The target is a dinitrogenase iron-molybdenum cofactor biosynthesis protein from Euryarchaeota.

Target sequence: MKICIPAKGPDSGDLVDERFGRAPYYLIHDTETGETRSYKNPAAEAMGGVGPRAAQFLLDHDVNILVAARVGGNALEALKAGGITILLSEETGGTVREAITAASGGRLREQ

Starting minibinder sequence: NSELSDEELLKEMRRLMKAMSPKSAKEPFREIRKKIKGKDNRRLFNSLIVEFYYEHGEEEEDDDQ

Co-folded model of the target and the binder:
């Protein structure tokens, strides 16, 4: 299972970014291997089309769970159609590592 | 009987895109996506999902994040 956390930096100790589409990084944690990989978000500095670009990225990386503060209407529907569950990050308040633990522990509300 | 090929699944996806509303399409799209086996075909399927929801969903509102 793959959990994606939008982040302000490339490491698990960096802070969660409240923005879904414009976060500078996505960290993807694989619960089966325990591995976390970081990716620069190519959409973060795009002039437009941020939502579709971000949704495409998450779908193409086989993300199962997205932890985010809020996801917009079209992105929300596209991600759900691709089988991604969205968990609200407002209760993590901290680092990517903490968000992964909270999501894995069932402590976050689903949007 | 056997399972549909990726090509047949993609054809079904395109048919549903013409026939269904954004609200009604989510569950059928999820079911088809689970069955796609090829990596490139899955990426194509993903692009069709995004295309569908950004062309047929609510107009232009929520890239403010």
């Amino acid at each position: 299972m793959k959990i994606c956390i939008p982040a302000k930096g490339p490491d698990s100790g960096d802070l969660v970014d409240e923005r879904f589409g414009r976060a500078p990084y996505y960290l993807i944690h694989d619960t089966e291997t325990g591995e976390t990989r970081s990716y620069k978000n190519p959409a973060a500095e795009a002039m437009g089309g941020v939502g579709p670009r971000a949704a495409q990225f998450l779908l193409d990386h086989d993300v199962n769970i997205l932890v985010a503060a809020r996801v917009g209407g079209n992105a929300l529907e596209a991600l759900k159609a691709g089988g991604i569950t969205i968990l609200l990050s407002e209760e993590t308040g901290g680092t990517v590592r903490e968000a992964i633990t909270a999501a894995s522990g069932g402590r976050l509300r689903e949007q | 009987n056997s399972e549909l090929s990726d090509e047949e699944l993609l054809k079904e996806m395109r048919r549903l895109m013409k026939a269904m509303s954004p609200k009604s399409a989510k569950e059928p799209f999820r079911e088809i996506r689970k069955k796609i086996k090829g990596k490139d075909n899955r990426r194509l399927f993903n692009s069709l999902i995004v295309e569908f929801y950004y062309e047929h969903g609510e107009e232009e509102e929520d890239d403010d994040q």

All structures and binding outcomes described here are computed predictions, not experimental measurements.

The first step makes the edit p.Phe29Leu in the binder's second helix, where the phenylalanine rests against target Ala81. Computed binding goes down sharply, and the starting design remains the template, the best design so far and the basis for the next edit. Leucine only grazes Ala81, which suggests that reaching this small side chain takes the bulk of a ring.

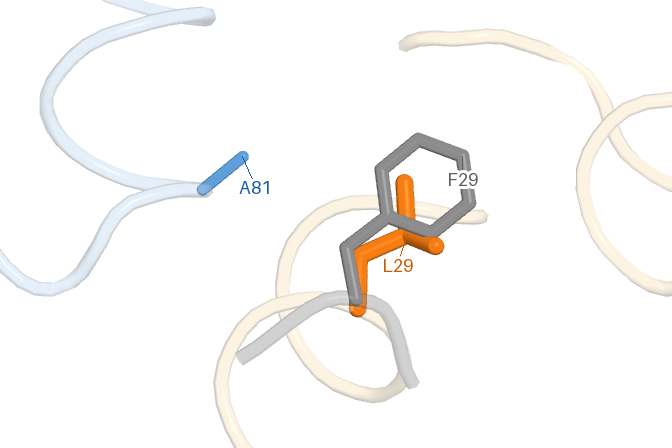
The edit p.Phe29Leu beside target Ala81, with the old side chain gray, the new one orange and target residues blue. These views use one predicted model apiece and draw its polar contacts as dashes; a bond that most other predictions lack is treated as absent in the text.

The next step combines p.Arg30Ile, p.Arg33Ser and p.Arg43Gln. Binder Arg30 hydrogen-bonds to the target backbone at Lys80 and Ala81. Arg33 does so at Leu59 and Gly82 and forms a salt bridge with target Asp62, while Arg43 lies against target Asp60. The variant is a far poorer predicted binder and is dropped. Ile30 touches Lys80 and Ala81 without hydrogen bonds, Ser33 keeps only the bond to Gly82, and Gln43 hardly reaches Asp60. Losing long, positive hydrogen-bond donors near acidic residues and exposed backbone probably costs the design, though no single edit can be blamed.

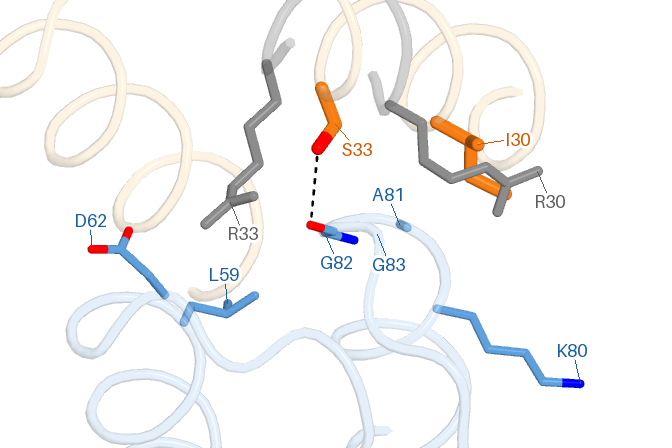
The edits p.Arg30Ile and p.Arg33Ser, with target Leu59, Asp62 and Lys80 to Gly83.

Another step joins p.Phe29Tyr, p.Glu60Pro and p.Asp63Ile. Binder Phe29 meets target Ala81, while in the binder's tail Glu60 brushes target Asn74 and Asp63 brushes target Val50 and Gly51. The combination ranks far worse and is set aside. The variant cannot be placed reliably on the target, so contacts offer no explanation.

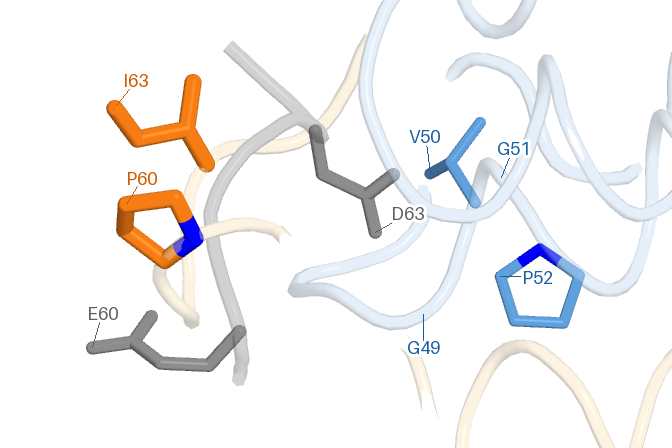
The edits p.Asp63Ile and p.Glu60Pro near target Gly49 to Pro52.

In the binder's third helix, p.Asn46Thr replaces a residue that lies against target Leu59 and hydrogen-bonds to its backbone and to Asp60. This edit is predicted to weaken binding greatly, and Asn46 stays. The bound arrangement is again uncertain, but the short, branched threonine may lack the reach for polar bonds here.

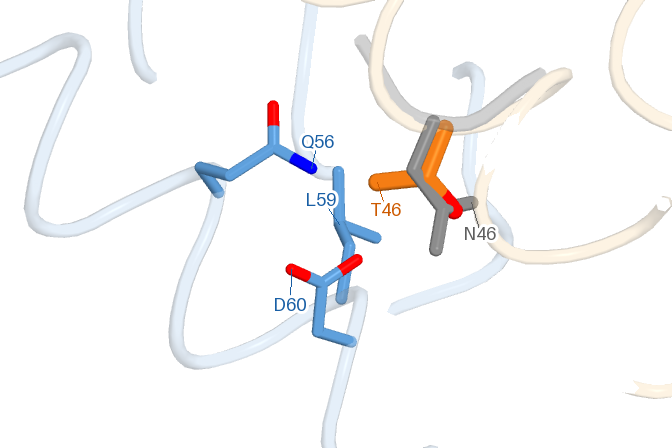
The edit p.Asn46Thr facing target Gln56, Leu59 and Asp60.

The following step is p.Lys26Ile, in the second helix. The lysine lies across target Glu77, Lys80 and Ala81 and forms a salt bridge with Glu77. Computed binding goes up, and this variant becomes the template. Isoleucine touches the same residues without the salt bridge, and binder Ser47 gains a hydrogen bond to target Gln56. A compact nonpolar group probably suits Ala81 and the hydrocarbon stems of its charged neighbors, and it removes a positive charge near Lys80.

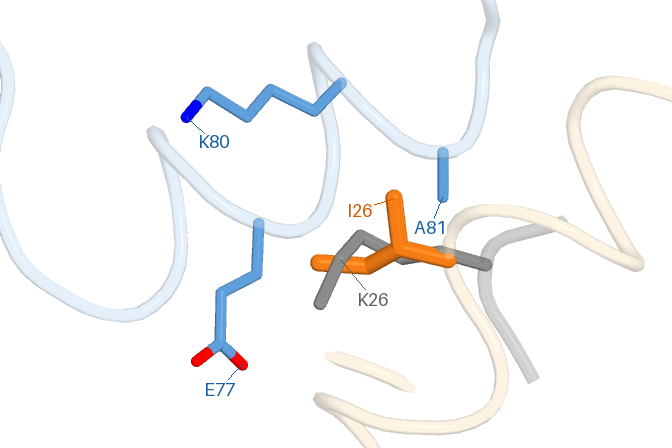
The edit p.Lys26Ile against target Glu77, Lys80 and Ala81.

In the tail, p.Glu59Gly removes a glutamate that hydrogen-bonds to target Asn74. Predicted binding is essentially unchanged, so the template stands. Glycine bonds to Asn74 through its backbone, which may make the side chain dispensable, and binder Glu58 now sits near the like charge of target Glu77.

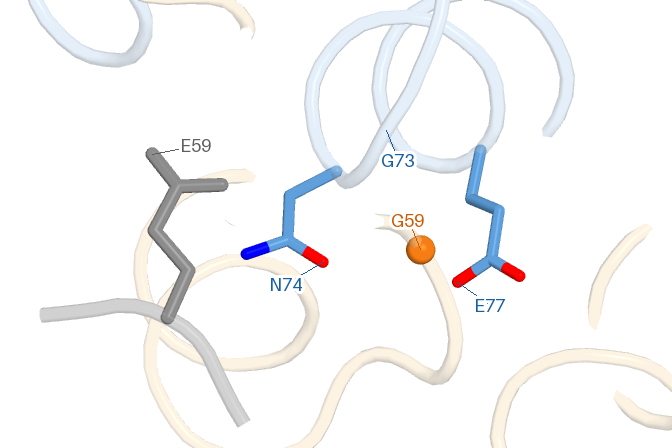
The edit p.Glu59Gly near target Gly73, Asn74 and Glu77, with the old binder laid onto the new pose.

The next step brings together p.Tyr53Val, p.Tyr54Phe and p.Glu61Pro. Binder Tyr53 covers target Glu77, Ala78 and Ala81. Tyr54 sits against target Gly51, Pro52, Asn74 and Ala75, hydrogen-bonding to the backbone of Gly51 and Ala75, while Glu61 skims target Gly48 and Gly49. The result ranks worse and is not kept. Val53 touches Asn74 but misses Ala81, Phe54 keeps the packing without the hydrogen bonds, and Pro61 makes only glancing contact. Binder Arg33 also loses its salt bridge to Asp62. Any of these changes could contribute.

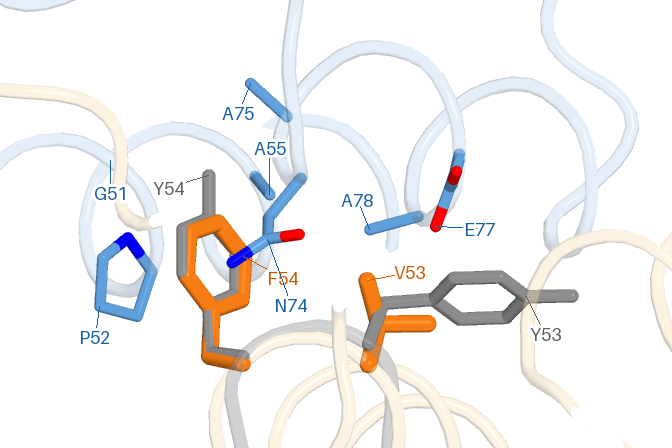
The edits p.Tyr54Phe and p.Tyr53Val among target Gly51, Pro52, Ala55, Asn74, Ala75, Glu77 and Ala78.

With p.Glu61Lys, a step reverses the charge of the tail residue that skims target Gly48 and Gly49. The variant ranks about level with the template, which is retained. Lysine finds no lasting partner, so charge here probably matters little, and a new contact between binder Ile49 and target Leu59 brings no evident gain.

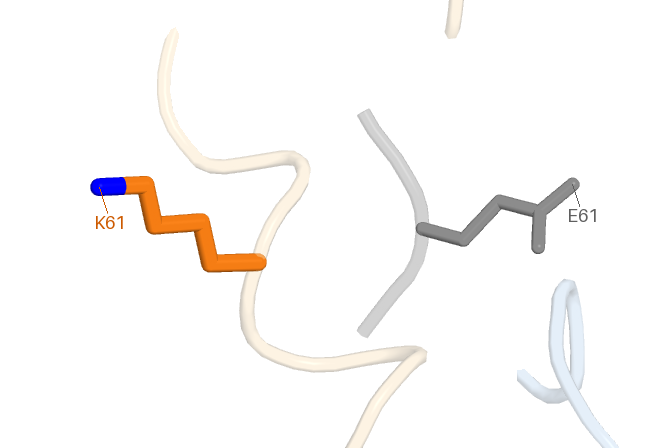
The edit p.Glu61Lys, with the old binder laid onto the new pose and no target residue close enough to draw.

Another step combines p.Lys35Arg, p.Asn46Tyr and p.Tyr54Phe. Binder Lys35 has no stable contact with the target, Asn46 hydrogen-bonds to target Leu59 and Asp60, and Tyr54 bonds to the backbone of target Gly51 and Ala75. This variant is a better predicted binder, and all three edits enter the template. Arg35 stays clear of the target. Tyr46 lies along Leu59 and Asp60 and hydrogen-bonds to Asp62, while binder Arg33 loses its contacts with Leu59 and Gly82. Phe54 gives up the hydroxyl's bonds but adds contact with target Ala55 and Ala78. Broader ring packing is a plausible reason for the gain, though no edit is isolated, and p.Tyr54Phe also appeared in a variant that ranked worse.

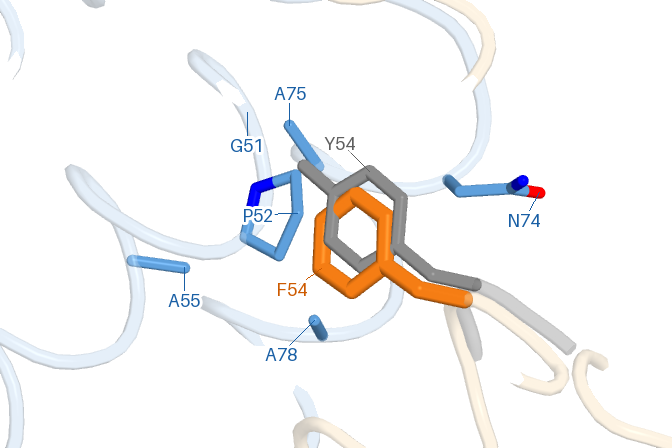
The edit p.Tyr54Phe with target Gly51, Pro52, Ala55, Asn74, Ala75 and Ala78.

The edit p.Tyr53Val now comes alone. The tyrosine spans target Glu77, Ala78 and Ala81, and its backbone hydrogen-bonds to Asn74. The change is expected to hurt binding, so Tyr53 stays. Valine touches only Asn74 and Ala78, and binder Phe54 loses contact with Ala55. A small side chain seems unable to cover this stretch of target helix, which may also partly explain the earlier combination containing it.

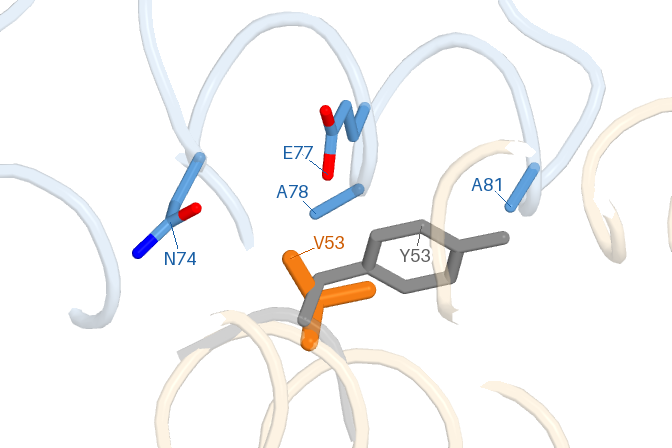
The edit p.Tyr53Val beside target Asn74, Glu77, Ala78 and Ala81.

Next, p.Arg42Asn replaces the third-helix arginine that forms a salt bridge with target Asp62. Computed binding goes down, and the edit is discarded. Asparagine, shorter and neutral, scarcely reaches Asp62, so the lost charge pair is the likely cause.

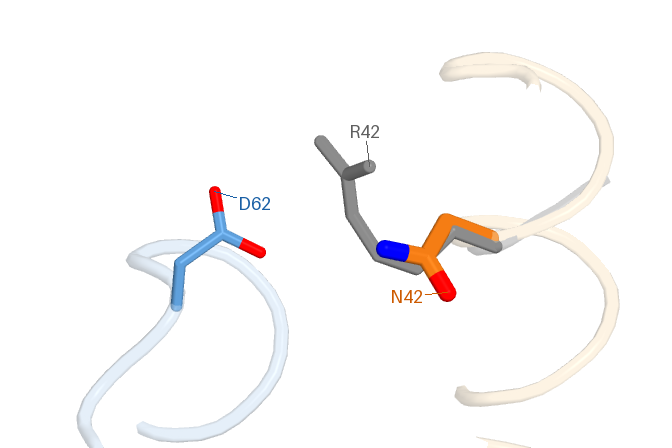
The edit p.Arg42Asn opposite target Asp62.

At the same position, p.Arg42Trp exchanges that partner of Asp62 for a large ring. This variant also ranks worse, and the template keeps Arg42. Tryptophan makes little contact with Asp62, binder Tyr46 loses its hydrogen bond there, and binder Arg43 no longer rests on target Asp60. Bulk apparently cannot substitute for positive charge.

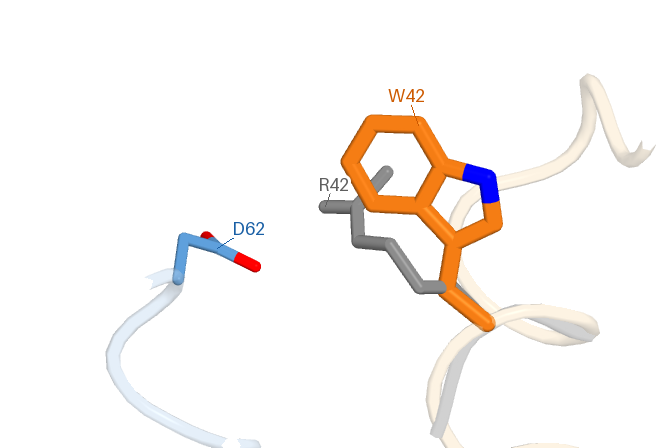
The edit p.Arg42Trp opposite target Asp62.

The step p.Ser47Leu alters a binder residue that, in this template, only grazes target Gln56. Computed binding holds about steady, and the serine is kept. Leucine is just as loosely engaged, suggesting that the position lies at the rim of the interface.

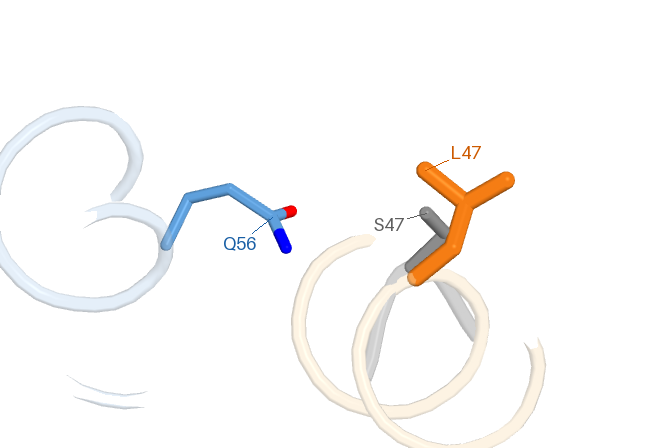
The edit p.Ser47Leu near target Gln56.

Back in the tail, p.Glu60Lys changes a glutamate with no persistent target contact. The variant ranks much the same and is not adopted. Lysine touches target Gly73 and forms a salt bridge with Glu77, but an exposed ion pair on a flexible tail may barely repay the cost of holding it still.

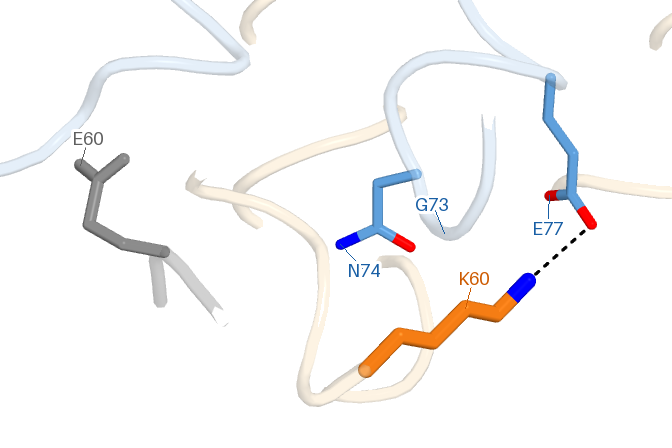
The edit p.Glu60Lys with target Gly73, Asn74 and Glu77, the old binder laid onto the new pose.

Nearby, p.Glu58Phe replaces another tail glutamate that lacks a steady partner. It is expected neither to help nor to hurt, and the template is unchanged. The ring settles against target Pro52 and Arg53, and the contacts do not explain why this brings no gain.

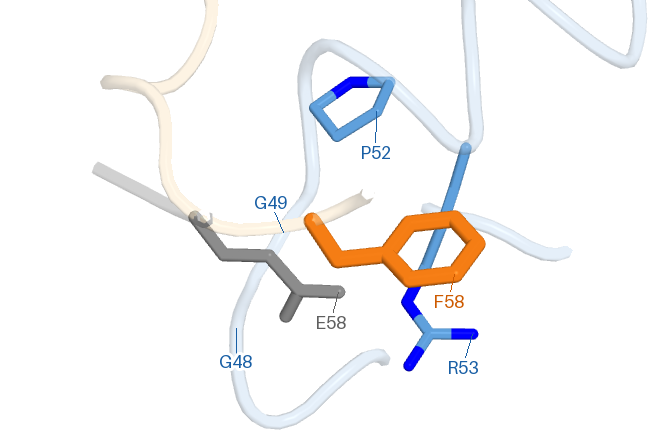
The edit p.Glu58Phe near target Gly48, Gly49, Pro52 and Arg53.

In the second helix, p.Ile26Leu swaps the residue touching target Glu77, Lys80 and Ala81 for its isomer. The edit is predicted to weaken binding greatly, so Ile26 stays. Leucine keeps Lys80 and Ala81 but loses Glu77, which both lysine and isoleucine reach. Shape, and not nonpolar character alone, therefore seems to matter.

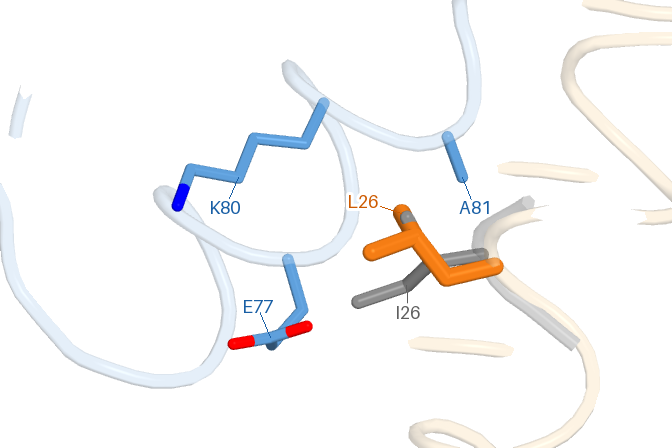
The edit p.Ile26Leu against target Glu77, Lys80 and Ala81.

The best design carries p.Lys26Ile, p.Lys35Arg, p.Asn46Tyr and p.Tyr54Phe. It is a far better predicted binder than the starting design, with a confidently modelled interface.

Final sequence: NSELSDEELLKEMRRLMKAMSPKSAIEPFREIRKRIKGKDNRRLFYSLIVEFYFEHGEEEEDDDQ

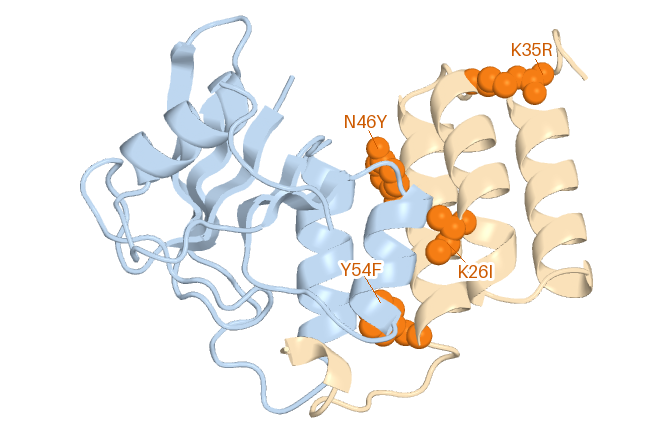
The final complex, with the target pale blue, the binder pale orange and side chains that differ from the start as orange spheres.

The predictions favor a binder that covers the target's small helical residues with well-fitted, largely nonpolar side chains. Around target Glu77 to Ala81, this means isoleucine at binder position 26, phenylalanine at 29 and tyrosine at 53. Binder Phe54 fills the space by target Gly51, Pro52, Ala55 and Ala75, though its separate benefit is unproven. Binder Ile49 and Val50 add packing but were never varied.

At the acidic edge formed by target Asp60 and Asp62, the predictions favor arginine at binder position 42. The best design also places Arg43 and Tyr46 there, with Arg30 bonding to the backbone of target Lys80, although these three are supported only by combined edits. The choices to avoid are leucine at 26 or 29, valine at 53, threonine at 46, a neutral residue at 42, and removing the arginines at 30, 33 and 43 together. Single edits at position 47 and along the tail from 58 to 61 leave predicted binding about the same, even when they add contacts.